A nanobody against a Planctomycetia polyketide cyclase family protein

The surface that this nanobody covers is made of helices and neighbouring loops, with aromatic, aliphatic, polar and charged side chains close together. It belongs to a Planctomycetia protein of the polyketide cyclase / dehydrase and lipid transport family. All structures and binding effects described here are computed, not measured.

Target sequence: MTGPAKVLGVLLGGTVAGVVQAAPPASTSDDPGAPTPAMPAAMPAALPNTAGAVRVNLADVVHADYRDAVMKVVQKPTVSTRASAPDVICTVSMYEWLFDHPDRVAAAWHRMKVPAVPISDAGNGLFAWTDEHGSEVVWRTVGTFQDGRVWYATGKVKPGAAAPAVPVKAVAILTHPRKATKDGVASFSTSVQVFLVSDSKAATLALRLIGPAAPRVAEQGAEQFLEFFNGIADYVQKNPTKADALLAPAKK

Starting nanobody: QVQLVESGGGMVQPGGSLRLSCAASGFIFRFFYMSWVRRAPGKGPEWVSTINSRGSRTSYADSVKGRFTISRDNAKNTLYLQMNSLKPEDTALYYCTAASALGPPYGLSSINYWGQGTQVTVSS

Computed backbone of the complex, before any changes:
């Protein structure tokens, strides 16, 4: 992966629970949920409505303390993307719990010997991602609605230990409408829209140098974000006796 | 312990075909991107092809597009590379590699596991 694509991957990874990242060479395969272009400034009431997703008005669902910050990001993003995941079967309660506990999800991956970005619980509903280069991004849920939520993230990302920090803000809108609910188990069709802002000249230039590859890199990161949660959801549904140990709090 | 064991290499004439296999064990295969990387005599490693964890997305180096097909069978924990229209420049030691689908996004340095390789020789 070239330097500009690496910068974009780090920016996206730091803003959506640390799973948004660039793949080594871009995939040529399409997915069924073809990426949605960056949302234009404005249009929260008519979010170009994710096909198969629940409609949401951000002004109605985002906590007042975060509403202006969220709207600024969504209206004028530096990069935006959309991804959808294959359907996953899980209990409703477990699936919603996983989105509230990304630190436990990260610990579960590590217990299964699948390397994943570390996530810590910073208290009061705040979660943090840090890396070896000194990147630090924090986020929280700032709104909830039926079968979905809004996350708001702020921080800084360093593409290498000697590189200048790139300030970032992001909004992720997650939707997971359910089908075929029976006895608390449902099939979830999950998608995410991610909006990212950086006012760094270096980040803006890197995005311009990547040019037409930027939407693809962002889409791959958003897909990784969905796999982060859905892989654990699928695994625990198929291995219910392992769920407690797998999802226990992280050990030192 | 993690193992990636390649097979299916050999000697073939130009224009011929080979199918490489890689048997994986010791890790949860369906959570890893799998790749083929090759090393020609006297050269450094060259990325060939990658397939995502569920097999829905593939990518190829320009030098092999249209001739090689990567695939995986998650029920058998096996990665494949179908190589058609082989050329002398395809002669190399071919490695099966695995990288976490959730890990850092950086190139060959993100590879968690390497196989020992299987030799492919394309000559008259």
């Amino acid at each position: 992966m070239t330097g500009p694509a690496k910068v974009l991957g780090v920016l996206l990874g730091g803003t959506v629970a640390g799973v948004v990242q660039a793949a080594p060479p871009a995939s040529t395969s399409d997915d069924p949920g073809a990426p949605t272009p960056a949302m234009p400034a404005a249009m929260p009431a008519a979010l170009p409505n994710t096909a198969g997703a629940v409609r949401v008005n951000l002004a109605d669902v985002v906590h007042a303390d975060y509403r202006d910050a969220v709207m600024k990001v969504v209206q004028k993003p530096t990069v935006s993307t959309r991804a959808s995941a294959p359907d996953v079967i899980c209990t409703v309660s477990m699936y919603e719990w996983l989105f509230d506990h990304p630190d436990r999800v990260a610990a579960a991956w590590h217990r299964m010997k699948v390397p994943a970005v570390p996530i810590s619980d910073a208290g009061n509903g705040l979660f943090a991602w840090t890396d070896e280069h000194g990147s630090e991004v924090v986020w929280r849920t700032v709104g909830t609605f039926q079968d979905g939520r809004v996350w708001y993230a702020t921080g800084k990302v360093k593409p290498g230990a000697a590189a200048p920090a790139v300030p970032v803000k992001a909004v992720a809108i997650l939707t997971h409408p359910r089908k075929a609910t029976k006895d608390g188990v449902a099939s979830f069709s999950t998608s995410v829209q991610v909006f990212l802002v950086s006012d760094s000249k270096a980040a803006t230039l890197a995005l311009r140098l990547i040019g037409p590859a930027a939407p693809r890199v962002a889409e791959q990161g958003a897909e990784q974000f969905l796999e982060f949660f859905n892989g654990i959801a699928d695994y625990v549904q198929k291995n219910p006796t392992k769920a407690d140990a797998l999802l226990a709090p992280a050990k030192k | 312990q993690v193992q990636l064991v390649e097979s299916g290499g050999g000697m073939v004439q130009p224009g011929g075909s080979l199918r490489l296999s890689c048997a994986a064990s010791g890790f949860i295969f369906r959570f890893f991107y799998m790749s083929w990387v090759r090393r020609a005599p006297g050269k450094g490693p060259e990325w060939v092809s990658t397939i995502n964890s569920r097999g829905s997305r593939t990518s190829y180096a320009d030098s092999v597009k249209g001739r090689f097909t990567i695939s995986r069978d998650n029920a058998k924990n096996t990665l494949y590379l179908q190589m058609n229209s082989l050329k002398p420049e395809d002669t190399a030691l071919y490695y099966c590699t695995a990288a976490s689908a959730l890990g850092p996004p950086y190139g060959l340095s993100s590879i968690n596991y390497w196989g020992q390789g299987t030799q492919v020789t394309v000559s008259s």

Residues are numbered sequentially along each chain, without an antibody numbering scheme. All three of the nanobody's binding loops, CDR1, CDR2 and CDR3, meet the target. Each step alters the best design so far and is compared with it.

The first step changes arginine 57 to aspartate in CDR2 and tyrosine 113 to asparagine in CDR3. Arg57 forms a salt bridge with target Glu223 while lying against the like-charged target Arg216, and Tyr113 grazes target Lys113. The predicted effect is strongly negative, and both substitutions are dropped. No reliable binding arrangement emerges. Repulsion between aspartate and Glu223 is a plausible cause, although the change at 113 may contribute.

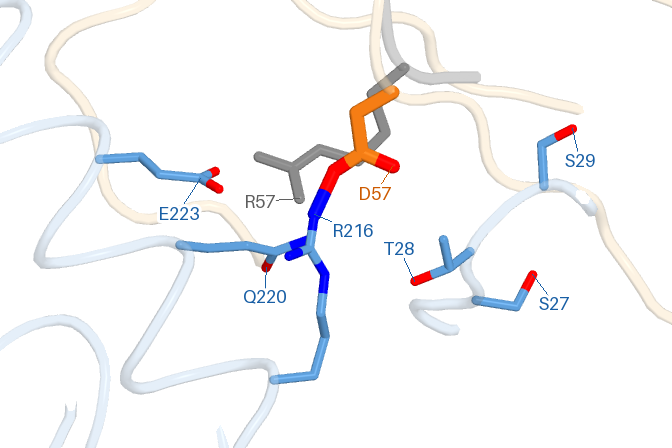
Arginine 57 to aspartate, with the old side chain in gray, the new one in orange and target residues, including Arg216 and Glu223, in blue. The close-ups each come from a single predicted structure, whose polar contacts are dashed; some don't hold up in repeat predictions, and the text doesn't count them.

The next step combines threonine 58 to tyrosine in CDR2 with leucine 102 to aspartate in CDR3. Thr58 has no persistent contact, whereas Leu102 nestles among target Trp109, Ala116, Glu227 and Phe228. The modelled interaction gets much weaker, so the starting design stands. The variant cannot be placed with confidence, probably because a carboxylate is costly to bury in a largely hydrophobic pocket beside a glutamate.

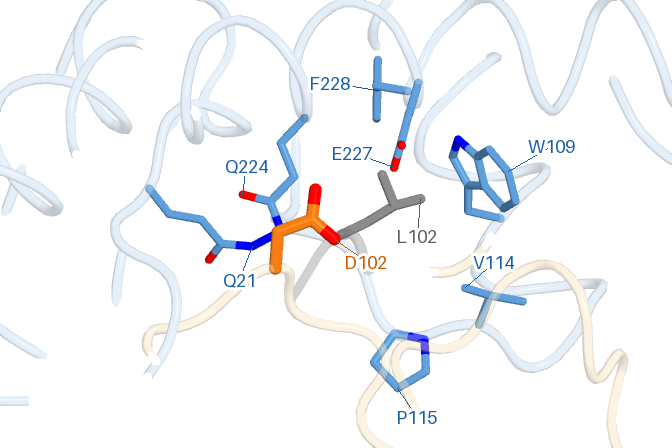
Leucine 102 to aspartate, laid onto the earlier pose among target Trp109, Glu227 and Phe228.

Serine 53 to asparagine alters a CDR2 residue with no regular partner on the target. This substitution is expected to help and is carried forward. Asn53 makes a hydrogen bond to target Glu227, and the nanobody settles differently. The longer amide side chain apparently reaches a carboxylate that serine cannot.

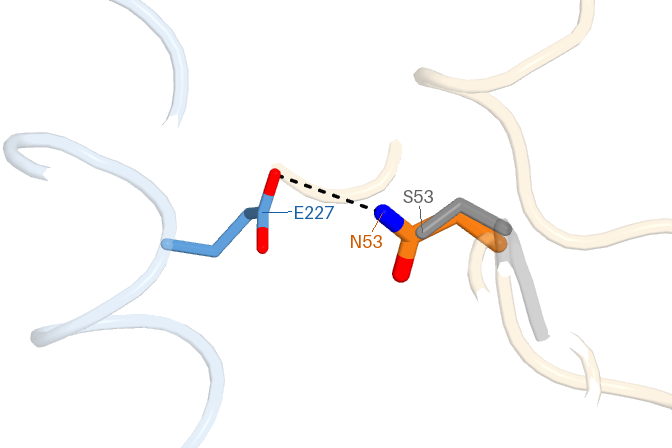
Serine 53 to asparagine beside target Glu227.

Asparagine 53 to serine then comes with serine 59 to leucine, also in CDR2. Asn53 holds the bond to target Glu227, while Ser59 makes no lasting contact. The pair is predicted to destabilize the complex and is discarded. Neither new residue engages the target, so the lost hydrogen bond is the simplest explanation.

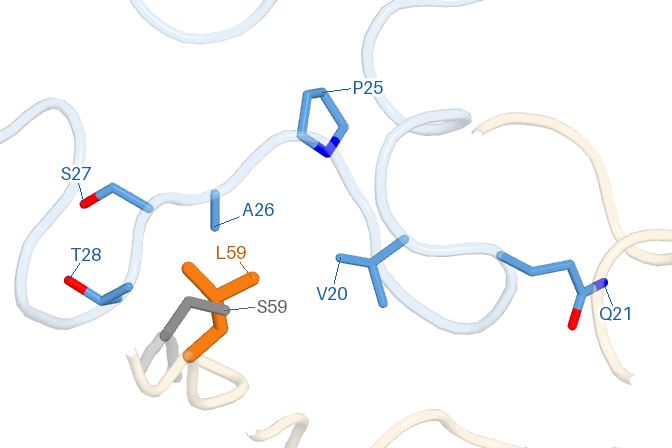
Serine 59 to leucine near target Pro25, Ala26 and Ser27.

Serine 109 to glutamate adds a charge at a CDR3 position that has no consistent target contact. The predicted effect is about neutral, and serine stays. The glutamate finds no partner either, and presumably keeps its charge in water.

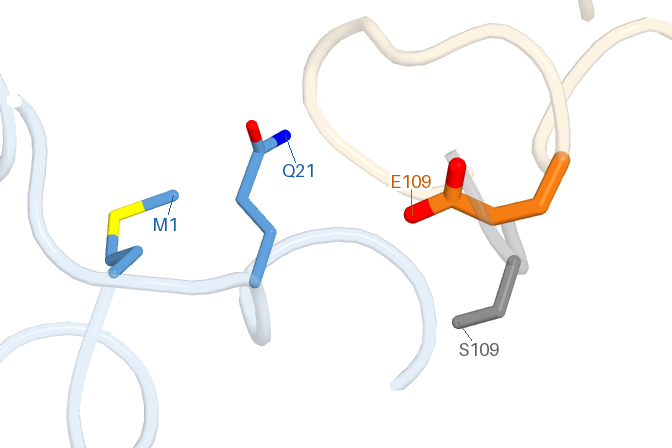
Serine 109 to glutamate, with target Met1 and Gln21.

The following step changes phenylalanine 32 to tryptophan in CDR1 and leucine 102 to isoleucine. Phe32 rests on target Val114 and Pro115, and Leu102 occupies the pocket by target Trp109 and Phe228. The modelled interaction gets stronger, and both substitutions join Asn53 in the best design so far. Trp32 keeps the same partners, while Ile102 adds target Val114 to the pocket contacts. As the nanobody shifts, its Phe31, Tyr33 and Tyr106 pick up target Tyr235, Gln224 and Gly9 respectively, and its Ile28 leaves target Met112. A broader ring and a differently branched chain may fit this nonpolar patch more closely, but their shares cannot be separated.

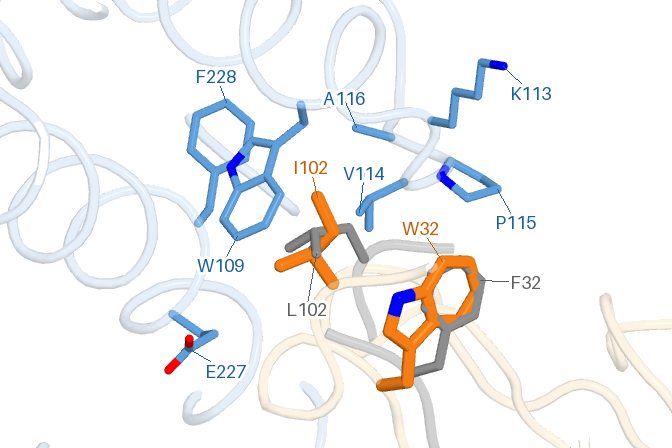
Phenylalanine 32 to tryptophan and leucine 102 to isoleucine, with target Trp109, Val114, Pro115 and Phe228.

Phenylalanine 31 to histidine in CDR1 is paired with asparagine 53 to proline. Phe31 lies against target Trp109, Met112, Val114, Gly231 and Tyr235, and Asn53 bonds to target Glu227. Together they are expected to hurt badly, and neither is retained. The model yields no dependable complex. Histidine is more polar than its surroundings would seem to favor, while proline cannot donate the hydrogen bond and may distort CDR2.

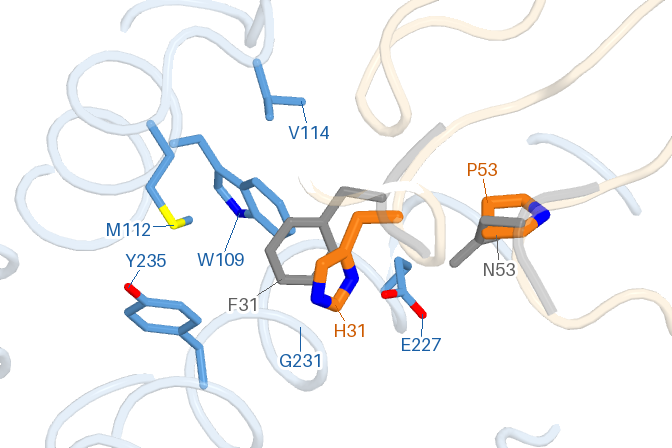
Phenylalanine 31 to histidine and asparagine 53 to proline, laid onto the earlier pose with target Trp109, Met112, Glu227 and Tyr235.

Serine 100 to threonine adds a methyl group to a CDR3 residue that touches target Pro115 and hydrogen-bonds to its backbone. This is predicted to destabilize the complex greatly, so serine remains. Thr100 still touches Pro115, but the hydrogen bond disappears, and nanobody Tyr106 loses target Gly9. The branch probably prevents the hydroxyl from pointing at the backbone in a tight space.

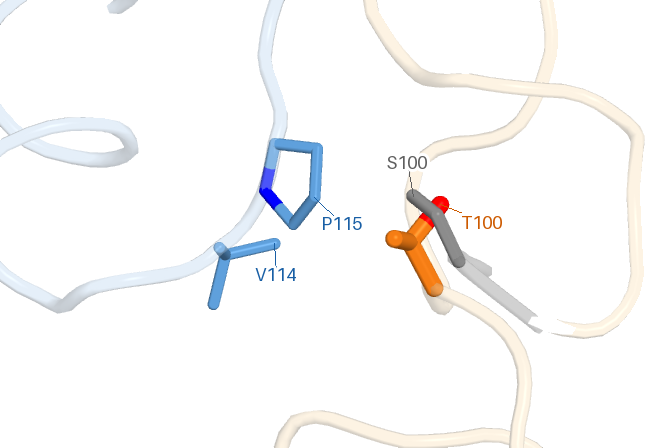
Serine 100 to threonine beside target Val114 and Pro115.

Next come arginine 57 to serine and isoleucine 102 to leucine. Arg57 now forms salt bridges with target Glu219 and Glu223, and Ile102 sits in its pocket, reaching target Val114. The predicted effect is negative, and the pair is set aside. Ser57 has no stable contact, Leu102 lets go of Val114, and nanobody Tyr33 and Tyr106 lose target Gln224 and Gly9. The losses at either substituted position could account for the result.

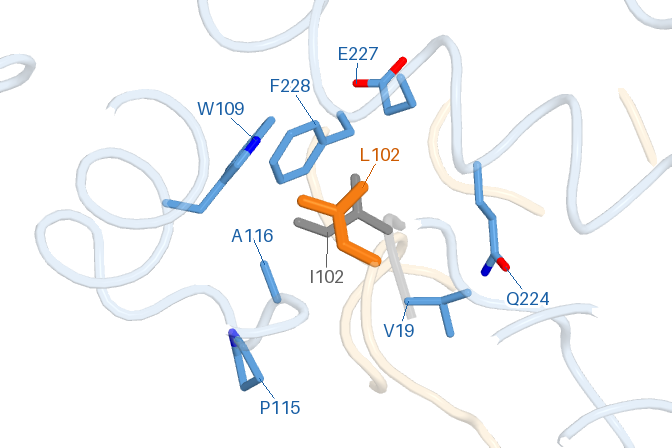
Isoleucine 102 to leucine among target Trp109, Ala116, Glu227 and Phe228.

Phenylalanine 31 to leucine, made alone, replaces the ring that spans target Trp109, Met112, Val114, Gly231 and Tyr235. The modelled interaction becomes far weaker, and phenylalanine is kept. Leucine holds on to Trp109, Met112 and Val114 but misses Gly231 and Tyr235, and nanobody Tyr106 again leaves target Gly9. Hydrophobicity alone seems insufficient here, and the reach of a flat, nonpolar ring probably matters.

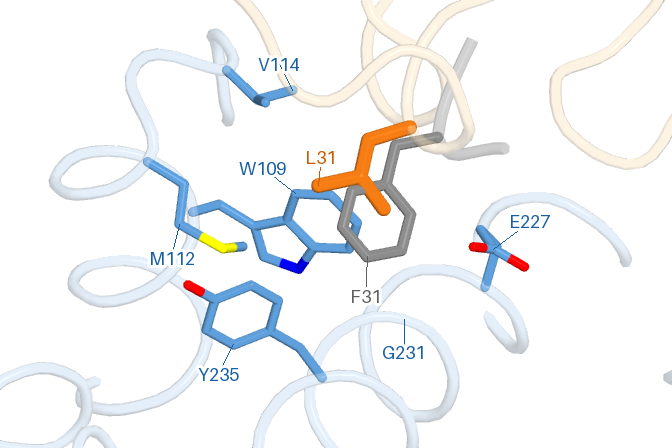
Phenylalanine 31 to leucine, with target Trp109, Met112, Val114, Gly231 and Tyr235.

In CDR3, glycine 103 to alanine accompanies proline 105 to tyrosine. At this stage Gly103 makes a backbone hydrogen bond to target Gln224, and Pro105 only brushes target Gln220 and Gln224. The combination is predicted to stabilize the complex and becomes the best design so far. Ala103 preserves the bond, Tyr105 lightly touches target Pro24, and nanobody Tyr106 parts from target Gly9. These contacts do not explain the gain, which may come from a change in the loop's preferred shape.

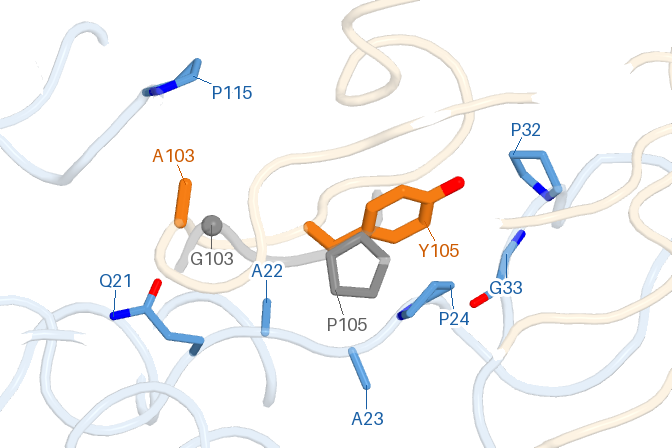
Glycine 103 to alanine and proline 105 to tyrosine, with target Gln21, Pro24 and Pro115.

Tyrosine 33 to phenylalanine in CDR1 is made together with alanine 103 to serine. Tyr33 leans on target Gln220 and Gln224, and the Ala103 backbone bonds to the latter. The modelled interaction hardly changes, and neither substitution is adopted. Phe33 keeps both partners, suggesting that the hydroxyl is dispensable. Ser103 loses the bond and merely skims the target, while nanobody Arg57 gains packing against target Glu223, perhaps in compensation.

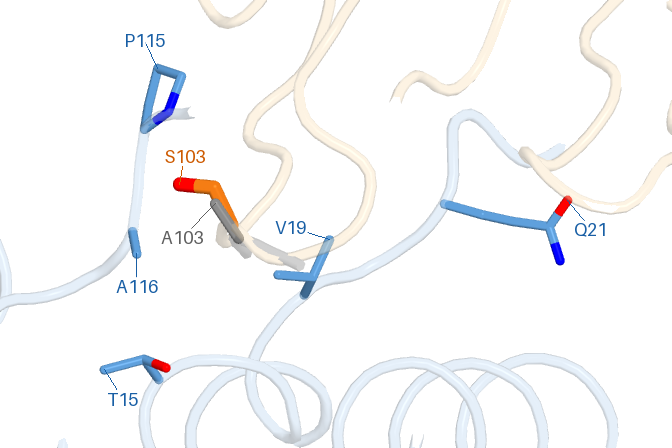
Alanine 103 to serine near target Gln21, Pro115 and Ala116.

Another step joins arginine 30 to glutamate in CDR1 with tyrosine 105 to asparagine. Arg30 forms a salt bridge with target Asp234 but also sits near the positive target Lys238, and Tyr105 just reaches target Pro24. The pair is expected neither to help nor to hurt appreciably, and is not kept. Both new residues lack persistent contacts, and nanobody Arg57 again packs against target Glu223. The attraction and repulsion around Arg30 may roughly cancel, leaving little to lose.

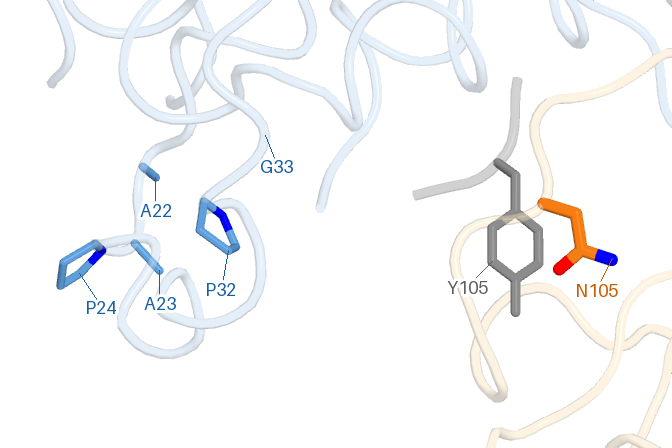
Tyrosine 105 to asparagine near target Ala22, Ala23 and Pro24.

Alanine 101 to tyrosine in CDR3 is then combined with isoleucine 102 to leucine. The Ala101 backbone bonds to target Gln224, next to the pocket that Ile102 fills. A large negative effect is predicted, leaving the best design so far unchanged. Tyr101 keeps the bond and presses against Gln224, but Leu102 loses target Val114 and Glu227, and nanobody Tyr33 and Ala103 lose their packing and hydrogen bond with Gln224. New CDR3 contacts with target Pro115, Gln21 and Lys6 evidently do not compensate. The bulky ring may displace the loop, compounding any cost of leucine.

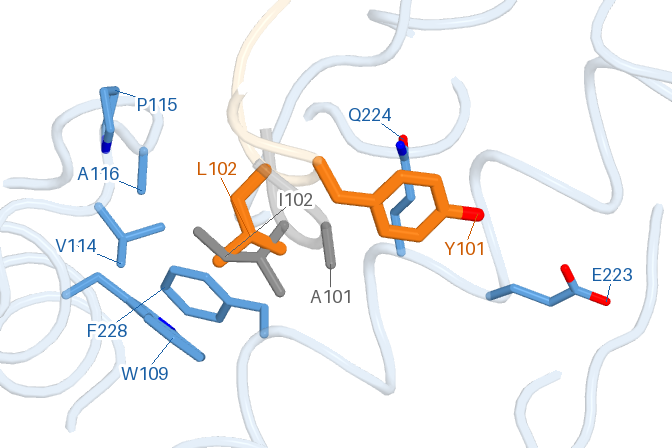
Alanine 101 to tyrosine and isoleucine 102 to leucine, with target Trp109, Val114, Gln224 and Phe228.

Arginine 57 to tryptophan replaces the side chain that pairs with target Glu219 and Glu223. The predicted stability of the complex is about the same, and arginine stays. Trp57 lies against target Pro35 and Gln220 and hydrogen-bonds to Glu223. These contacts appear to make up for the salt bridges, so a positive charge is probably not essential.

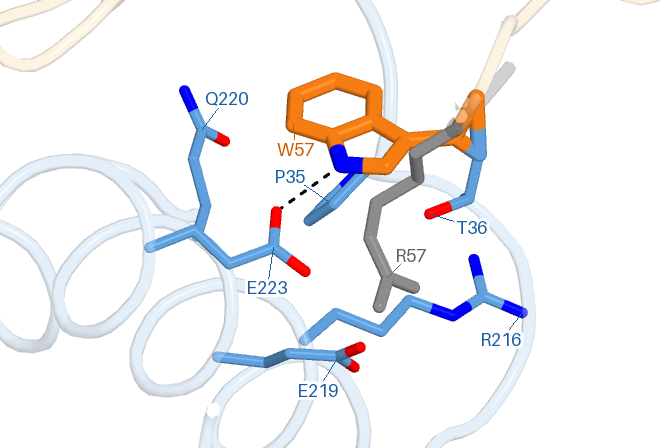
Arginine 57 to tryptophan, with target Pro35, Glu219, Gln220 and Glu223.

Tyrosine 105 to tryptophan enlarges the ring that grazes target Pro24. The modelled interaction is essentially unchanged, so tyrosine remains. Trp105 rests on target Gln21 without evident benefit, consistent with a tolerant position at the rim of the interface.

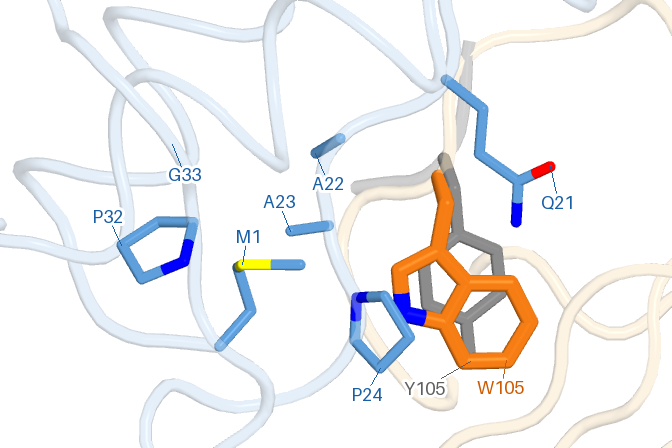
Tyrosine 105 to tryptophan near target Gln21 and Pro24.

The best design overall carries phenylalanine 32 to tryptophan, serine 53 to asparagine, leucine 102 to isoleucine, glycine 103 to alanine and proline 105 to tyrosine. Its modelled interaction is much stronger than that of the starting nanobody, and its interface is predicted with confidence.

Final nanobody: QVQLVESGGGMVQPGGSLRLSCAASGFIFRFWYMSWVRRAPGKGPEWVSTINNRGSRTSYADSVKGRFTISRDNAKNTLYLQMNSLKPEDTALYYCTAASAIAPYYGLSSINYWGQGTQVTVSS

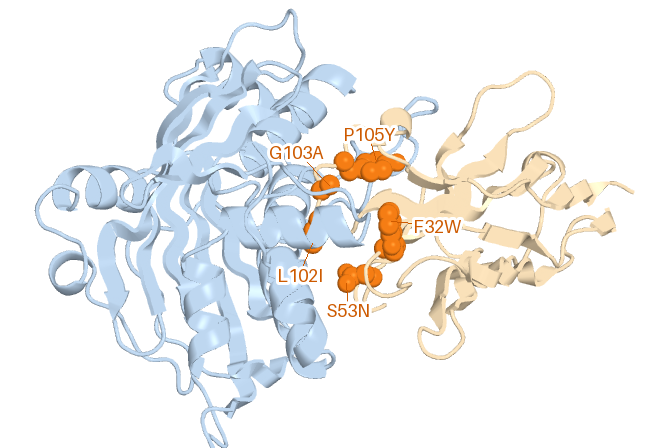
The whole final complex, with the target in pale blue, the nanobody in pale orange and the side chains that differ from the start as orange spheres.

Against this target, the predictions favor a closely fitted nonpolar core. Binder Phe31 and Ile102 both meet target Trp109 and Val114, and binder Trp32 covers target Val114 and Pro115, although the benefit of Trp32 and Ile102 is seen only jointly. Around this core they favor well-placed hydrogen bonds: a small serine at 100 to the backbone of target Pro115, asparagine at 53 to target Glu227, and the CDR3 backbone to target Gln224. Binder position 57 suits a long hydrogen-bond donor, arginine or tryptophan, that reaches target Glu223. Ala103 and Tyr105 are favored as a pair, yet both positions tolerate some variation, as do binder positions 30, 33 and 109.

The predictions argue most directly against leucine at binder position 31 and threonine at 100, conservative though both substitutions look. On the less certain evidence of paired changes, they also disfavor aspartate at 57 or 102, serine at 57, histidine at 31, proline at 53 and a bulky ring at 101.